Side-chain replacements in an antibody Fv directed at thymidylate synthase

The target was thymidylate synthase from Aurantiacibacter, possibly a single domain of it: MTISENEIVTRNENVVAREVGGETVLLDLEAGTYFGLNAVGGAIWTALEDGPRTLADLCSLVASTFDAPDDVIESDIKALISDLQANGLVA

The starting Fv, numbered sequentially along each of its chains, VH and VL, was: VH: EVQLVESGAEVKKPGASVKVSCKASGYTFTDYLMTWVRQAPGQGLEWMGWIFPEEGVTNYAQRLQGRVTMTTDTSTSTAYMELRSLRSDDTAVYYCARIPDDEEEDEEEKKIPWGQGTLVTVSS VL: DIQMTQSPSSLSASVGDRVTITCRASQSIDNYLNWYQQKPGKAPKLLISAASSLESGVPSRFSGSGSGTDFTLTISSLQPDDFATYYCQQYYSLLFTFGQGTKLEIK

The two are predicted to dock like this:
Amino acid sequence: MTISENEIVTRNENVVAREVGGETVLLDLEAGTYFGLNAVGGAIWTALEDGPRTLADLCSLVASTFDAPDDVIESDIKALISDLQANGLVA
Amino acid sequence: EVQLVESGAEVKKPGASVKVSCKASGYTFTDYLMTWVRQAPGQGLEWMGWIFPEEGVTNYAQRLQGRVTMTTDTSTSTAYMELRSLRSDDTAVYYCARIPDDEEEDEEEKKIPWGQGTLVTVSS
Amino acid sequence: DIQMTQSPSSLSASVGDRVTITCRASQSIDNYLNWYQQKPGKAPKLLISAASSLESGVPSRFSGSGSGTDFTLTISSLQPDDFATYYCQQYYSLLFTFGQGTKLEIK
């Protein structure tokens, strides 16, 4: 299940990010679990550090940083946000 | 002078448990991921798992799920690996090791020795 | 899991020879690859990190190259002290994995 383009995405405050090799590791301190992010996911997570962002904002950021077709970017970001929501890492 | 010093060799019977310690010095213990690797006689290196020392978050190799527990004591800069329900094929040298930090500029902190290894022998 | 395949599994060479050991990853690992040297009865020693960065105190006859899926460790002029087993290891993903090792024997 994906969010709408105008919906706000917010980091869960109980999550600590660490970097290991080529991944950003999200540590859920309350659940004692982790979730690995590739470079694109890491950039999205970093962007959420300054506060909530819309899906559209995140797509624009990724498009400005990575060279990929807009529809591929939007599809991949929606899938990632859905996974993060399912794991309780974003709202 | 980064050092990882492990506890001494152990002889165990099948079904017992072993807990190996790894005391770190010469770097900020909580800043780096700690890994455990084992090597059966005449075999290659097998990754067992890792722990983030401050957060206590772990990840274990699938083959060892349910039998291994990794912990740390940050006040003594010591990592622990406990392996339960030992079998003869758990006979190995157990190493602790820190993953290199390619962005670390201090040349001494880039030197990442492994622990000297702890031989655990499981025999009846 | 990212599988690391080394080749050859063993080789014999003479002092002065150029030796090449390869490592192939089952998916791209960029340059997140270590090379270790292990002598009998000793812990592994890190030689090269980030595929090509020579560690302090390691002789300059050792070099590493590659990125993506294909990596090479080269010893330009083999010395007697280089008798050992060599391992590659990826640290791109959280499930760190090692190659199966290459035993280098000096003729």

Every structure and every effect on binding reported here came from computation, not from experiment.

With VH p.Asp31Gly + VH p.Phe52Tyr + VL p.Leu94Val, the binder likely ranked below the starting design, which remained the template (the best design so far). VH Asp31 had hydrogen-bonded through its backbone to target Arg18, VH Phe52 had rested on target Arg18, Val20, Val25 and Leu27, and VL Leu94 on target Val20, Val25 and Tyr34. The variant could not be placed reliably. A hydroxyl and a shorter side chain may both have suited this largely nonpolar surface poorly.

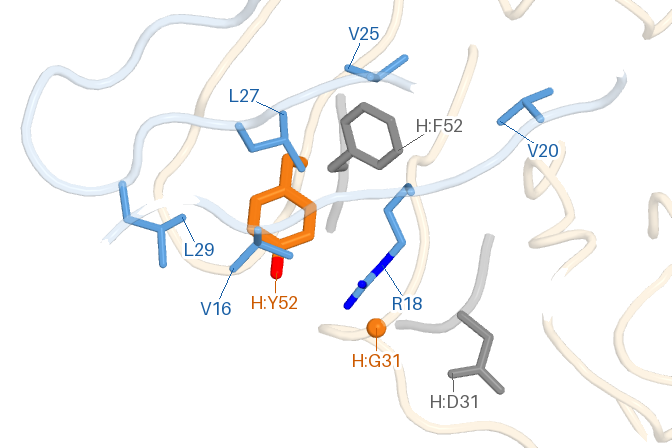
VH p.Phe52Tyr + VH p.Asp31Gly near target Arg18, Val20, Val25 and Leu27, with old side chains in gray, new ones in orange and target residues in blue. In every panel, a dashed line is a polar contact in that particular model; some don't hold up in repeat predictions, and the text doesn't count them.

The next trial introduced VH p.Val57Ile + VL p.Tyr92Glu + VL p.Ser93Asn, and the predicted outcome was improved binding. The longer VH Ile57 kept target Leu27 and also reached Gly32. VL Glu92 gave up the tyrosine's packing and backbone hydrogen bond with target Gly22, while the backbone of VL Asn93 bonded to target Glu23. VL Tyr32 shifted from target Gly21 and Gly22 to Glu23 as well. No replacement could be credited alone, and all three entered the template.

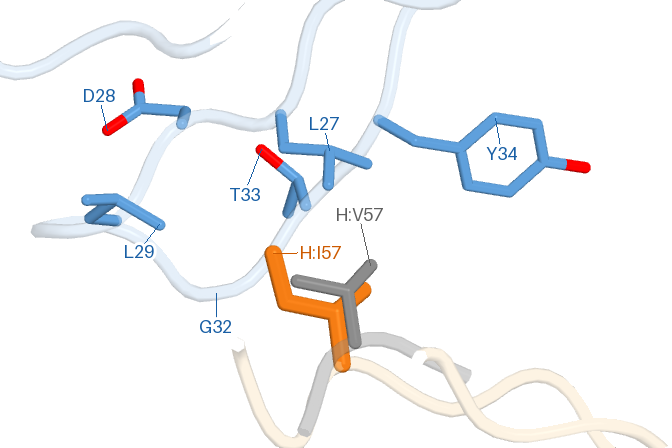
VH p.Val57Ile near target Leu27, Gly32 and Tyr34.

The modelled grip of the VH p.Ile57Val + VL p.Leu94Ile variant was looser than the template's. VH Val57 added target Thr33 to its neighbors, and VL Ile94 added packing against target Tyr34 and a backbone hydrogen bond to Glu23. However, VL Asn93 and VL Tyr32 lost their hold on that glutamate, which may have outweighed the gains. The template was kept.

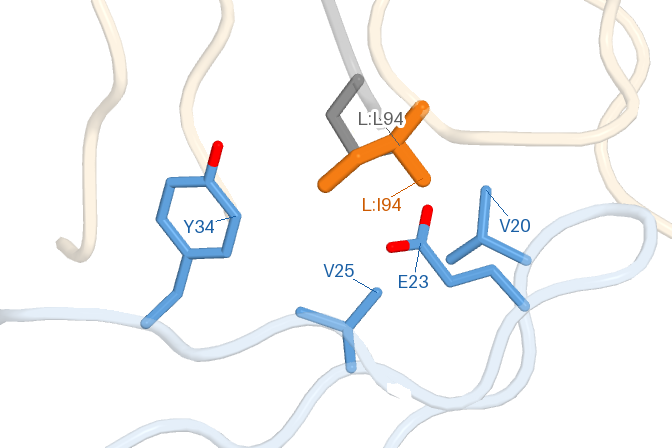
VL p.Leu94Ile near target Val20, Glu23, Val25 and Tyr34.

With VH p.Trp50Arg + VL p.Tyr91Leu, the binder was predicted to rank far below the template. VH Trp50 had lain against target Tyr34, and VL Tyr91 against target Gly21. No dependable model of the new complex emerged. Flat rings suit both an aromatic partner and the exposed backbone of a glycine, so either loss could have mattered. Neither replacement was retained.

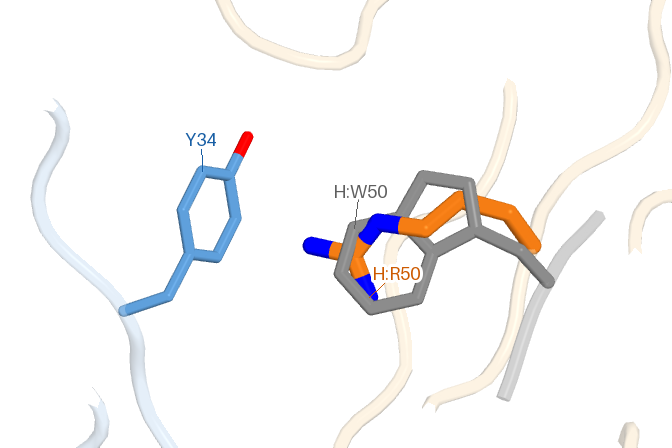
VH p.Trp50Arg beside target Tyr34.

A single replacement, VL p.Tyr91His, brought a computed improvement in binding and was carried forward. The histidine lay against target Gly21 just as the tyrosine had, so the contacts did not explain the gain. A smaller ring, still flat and polar, may simply have fitted this target loop better.

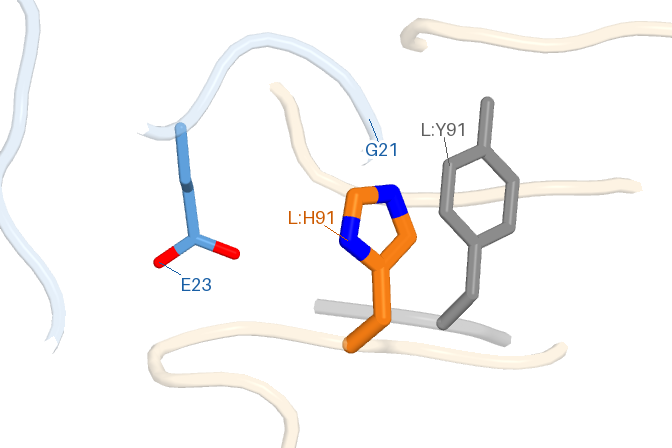
VL p.Tyr91His near target Gly21 and Glu23.

The VH p.Pro53Val + VH p.Asp101Tyr variant had a tighter predicted grip and became the template. Neither original residue had held steady contact with the target, nor did VH Val53. VH Tyr101, however, settled against target Arg18 and Val20, and neighboring VH Asp102 now touched target Glu19 and Val20, pairing backbone to backbone with Glu19. VH Thr30 lost a backbone hydrogen bond to target Arg18, and VH Ile99 drew back from Val20. The tyrosine plausibly anchored the third VH binding loop along the target strand, although its effect was not isolated.

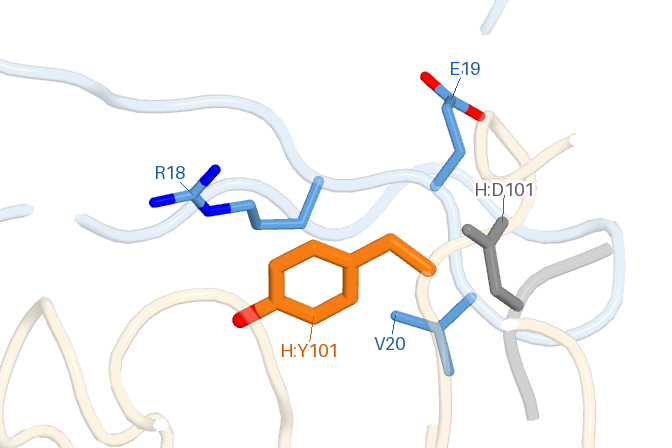
VH p.Asp101Tyr near target Arg18, Glu19 and Val20, with the old binder laid onto the new pose.

With VH p.Ile57Val + VH p.Tyr101Ser + VL p.Asn93Phe, the binder likely ranked far below the template, which stood. VH Ser101 hydrogen-bonded to the backbone of target Glu19 but no longer covered Arg18 and Val20. VL Phe93 kept the backbone bonds to target Glu23 and Tyr34 and leaned on Gly36 and Leu37, yet could not reproduce the asparagine's side-chain bond to the Gly36 backbone. VH Val57 again added target Thr33. The new contacts apparently did not repay the lost ring and amide.

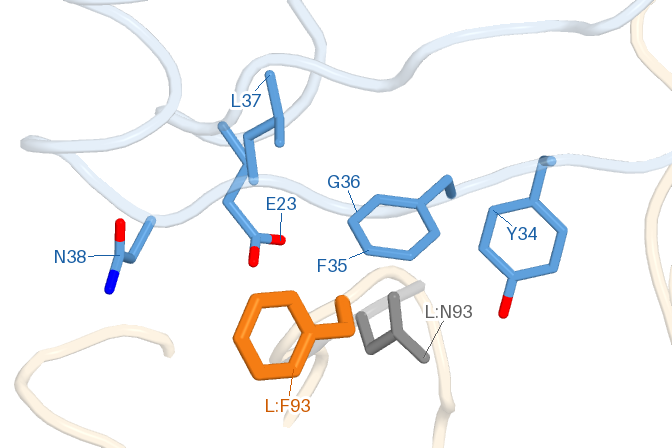
VL p.Asn93Phe near target Glu23, Tyr34, Gly36 and Leu37.

The replacements VH p.Ile99Thr + VL p.Tyr32Arg produced a steep decline in predicted binding and were discarded. VH residue 99 only grazed target Val20 in either form. VL Arg32 formed a salt bridge with target Glu23 but lost the tyrosine's contact with Gly22. Meanwhile, VH Tyr101 left target Val20, and VH Asp102 lost its packing and backbone pairing with Glu19. A new charge pair seemed poor compensation for a loosened VH loop.

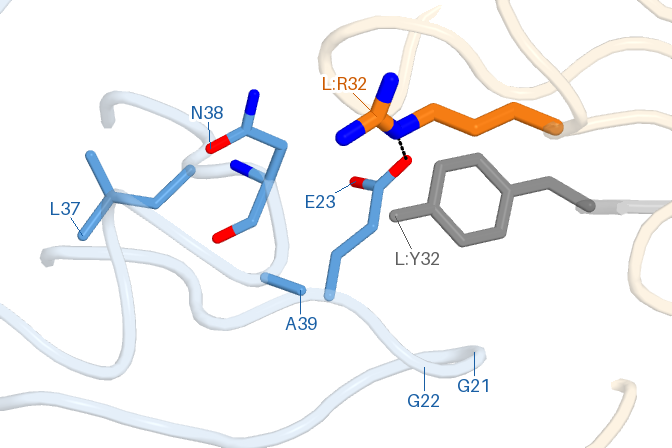
VL p.Tyr32Arg near target Gly22, Glu23 and Asn38.

The grip of the VH p.Phe52Leu + VH p.Glu55Gln variant was computed to be far looser, leaving the template unchanged. VH Leu52 still met target Arg18 and Leu27 but fell short of Val20 and Val25. VH Gln55 stayed against target Leu27 and Leu29 but, being neutral, offered Arg18 a hydrogen bond in place of a salt bridge. VH Tyr101 again slipped from target Val20, and VH Asp102 from Glu19. Both reduced nonpolar coverage and the missing charge could have contributed.

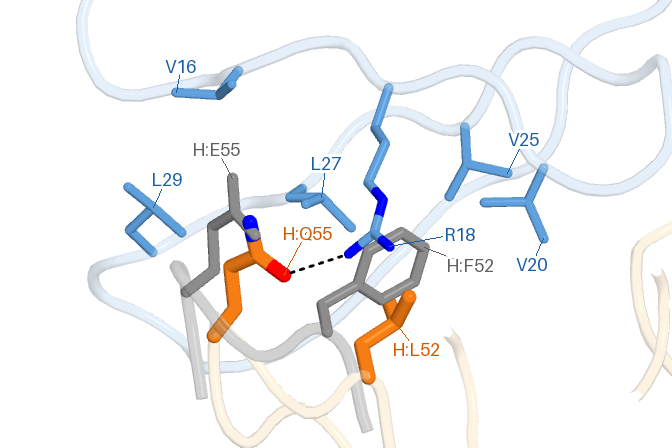
VH p.Phe52Leu + VH p.Glu55Gln near target Arg18, Val20, Val25, Leu27 and Leu29.

With VH p.Leu33Val + VL p.Leu94Phe, the binder likely ranked above the template, and both replacements were adopted. VH Leu33 had only brushed target Val20, and the valine had no lasting contact. VL Phe94 kept target Val20 and Val25 and added a backbone hydrogen bond to Glu23, which VL His91 now also touched and hydrogen-bonded. Isoleucine had made the same backbone bond in a weaker-ranked variant, so any benefit here more plausibly involved the ring's fit on the valines or the histidine's new grip.

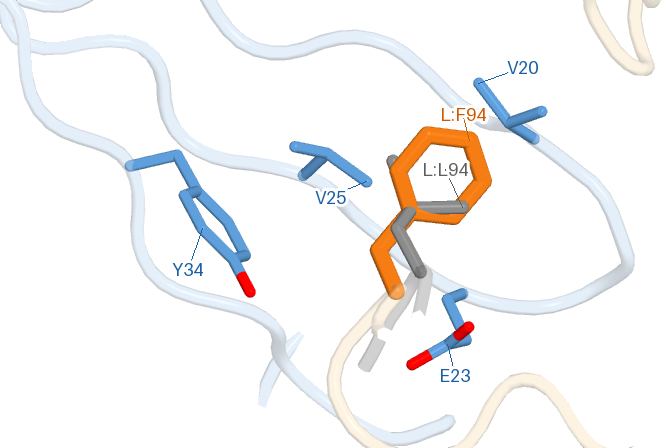
VL p.Leu94Phe near target Val20, Glu23 and Val25.

The lone replacement VH p.Phe52Ile caused a large predicted decline in binding and was rejected. The phenylalanine had spanned target Arg18, Val20, Val25 and Leu27, whereas the isoleucine variant had no trustworthy placement. Hydrophobicity alone seemed insufficient, with the size and shape of the phenyl ring probably mattering too.

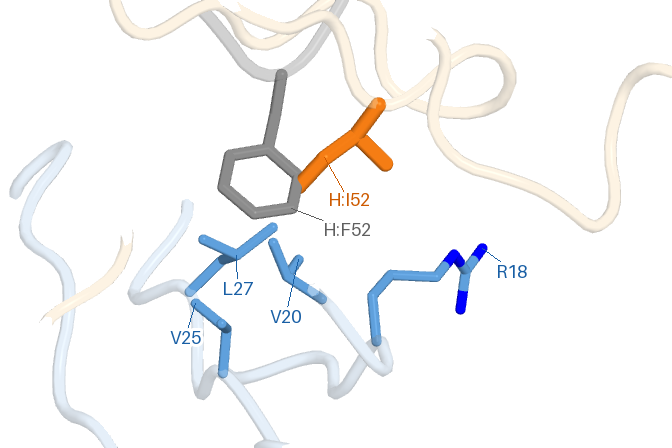
VH p.Phe52Ile near target Arg18, Val20, Val25 and Leu27.

The VH p.Phe52Leu + VH p.Asn59Leu variant's expected grip was much looser than that of the template, which was kept. Its position on the target was uncertain. Besides removing the same ring, it replaced an asparagine that had both touched and hydrogen-bonded to target Tyr34. Leucine is similar in size to asparagine, but its side chain cannot supply that bond.

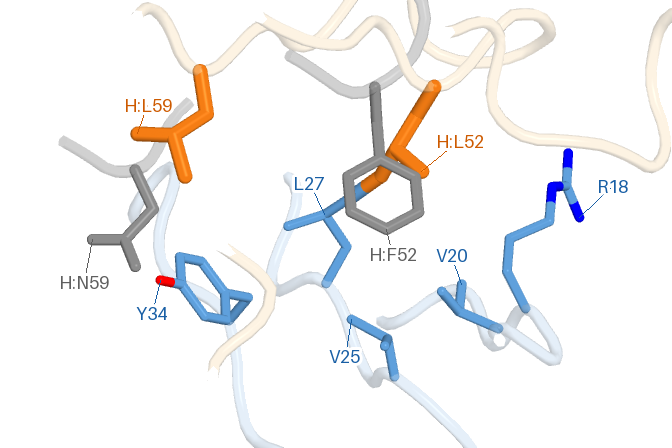
VH p.Phe52Leu + VH p.Asn59Leu near target Val20, Val25, Leu27 and Tyr34.

With VH p.Glu103Asp, the binder likely ranked alongside the template, which was not replaced. The glutamate had only skimmed target Glu19, and the shorter aspartate made no steady contact. Trimming a peripheral side chain while preserving its charge apparently mattered little.

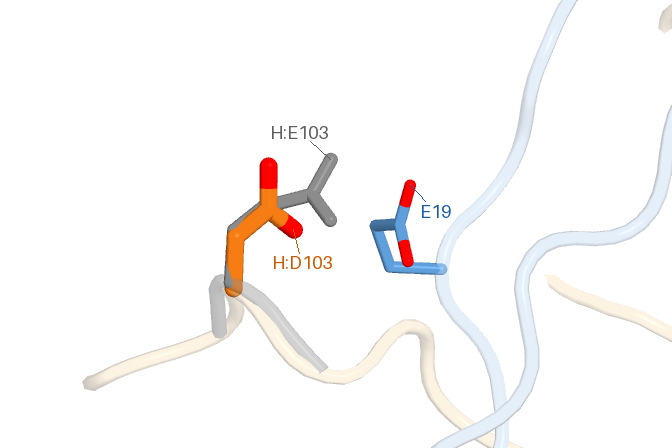
VH p.Glu103Asp beside target Glu19.

Another trial combined VH p.Asn59Ser + VL p.His91Leu, and predicted binding declined sharply, so the template stood. No reliable arrangement of the complex was found. Serine may have been too short to take over the asparagine's hold on target Tyr34. Leucine offered neither the histidine's flat face for target Gly21 nor its hydrogen bond for Glu23.

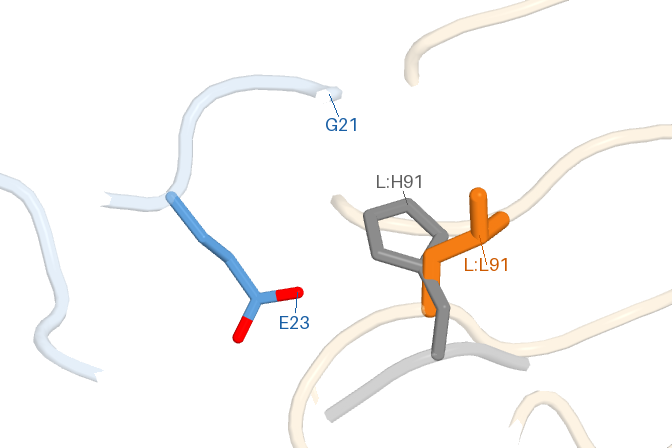
VL p.His91Leu near target Gly21 and Glu23, with the variant laid onto the earlier design's pose.

The modelled grip of the VH p.Asn59Ile + VL p.His91Phe + VL p.Phe94Tyr variant was far looser, and it was set aside. VH Ile59 touched target Tyr34 without a hydrogen bond, and VL Phe91 kept target Gly21 but lost Glu23. VL Tyr94 extended to target Tyr34 and Gly36 while giving up its backbone bond to Glu23. VH Trp50 moved from target Tyr34 to Val20, and VL Tyr32 left target Glu23 and Asn38. Added packing apparently could not make up for the weakened hold on Glu23 and the lost bond to Tyr34.

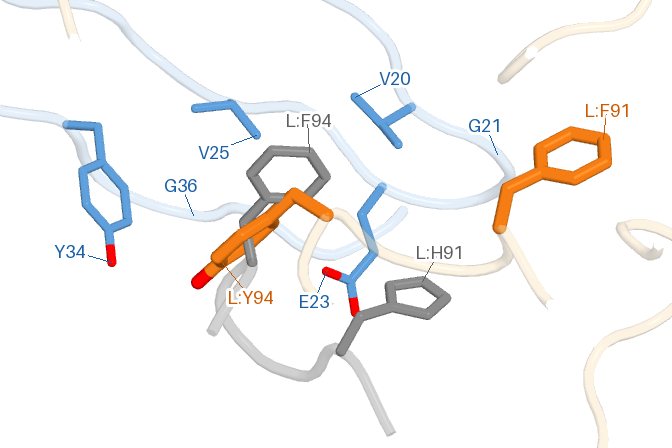
VL p.Phe94Tyr + VL p.His91Phe near target Gly21, Glu23, Val25 and Tyr34.

The best design carried VH p.Leu33Val + VH p.Pro53Val + VH p.Val57Ile + VH p.Asp101Tyr + VL p.Tyr91His + VL p.Tyr92Glu + VL p.Ser93Asn + VL p.Leu94Phe. It was predicted to bind far better than the starting Fv, with a confidently modelled interface.

Its sequence was: VH: EVQLVESGAEVKKPGASVKVSCKASGYTFTDYVMTWVRQAPGQGLEWMGWIFVEEGITNYAQRLQGRVTMTTDTSTSTAYMELRSLRSDDTAVYYCARIPYDEEEDEEEKKIPWGQGTLVTVSS VL: DIQMTQSPSSLSASVGDRVTITCRASQSIDNYLNWYQQKPGKAPKLLISAASSLESGVPSRFSGSGSGTDFTLTISSLQPDDFATYYCQQHENFLFTFGQGTKLEIK

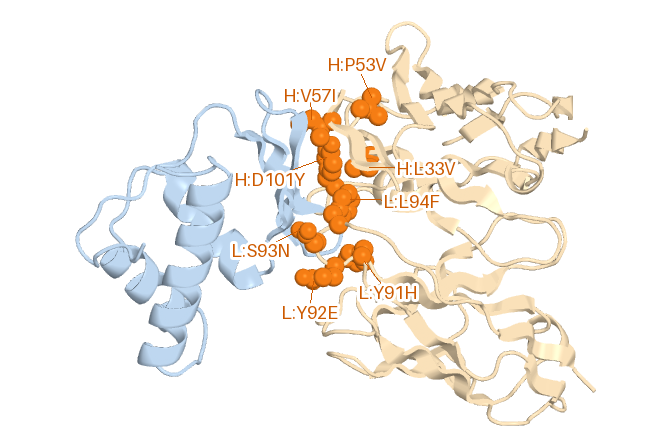
The whole final complex, with the target in pale blue, the binder in pale orange and side chains that differ from the start as orange spheres.

Overall, the predictions favored aromatic cover for the target's strand surface of Arg18, Val20, Val25 and Leu27, supplied by VH Phe52, VH Tyr101 and VL Phe94, with VH Ile57 extending nonpolar contact to target Leu29 and Gly32. Around it, they favored matched partners: acidic VH Glu54 and VH Glu55 for target Arg18, the VH Asp102 backbone for target Glu19, and the VH Trp50 ring and VH Asn59 amide for target Tyr34. The target's Gly21 to Glu23 stretch was best met by a small, hydrogen-bonding ring at VL His91, supported by VL Tyr32 and the backbones of VL Asn93 and VL Phe94, while the VL Asn93 side chain bonded to the target's Gly36 backbone.

The predictions argued against replacing VH Phe52, stripping hydrogen-bonding groups from VH Asn59 or VL His91, and trading interface rings for small or charged side chains. Only the effects of VL p.Tyr91His, VH p.Phe52Ile and the neutral VH p.Glu103Asp were isolated, so the other preferences remained inferences from combined replacements.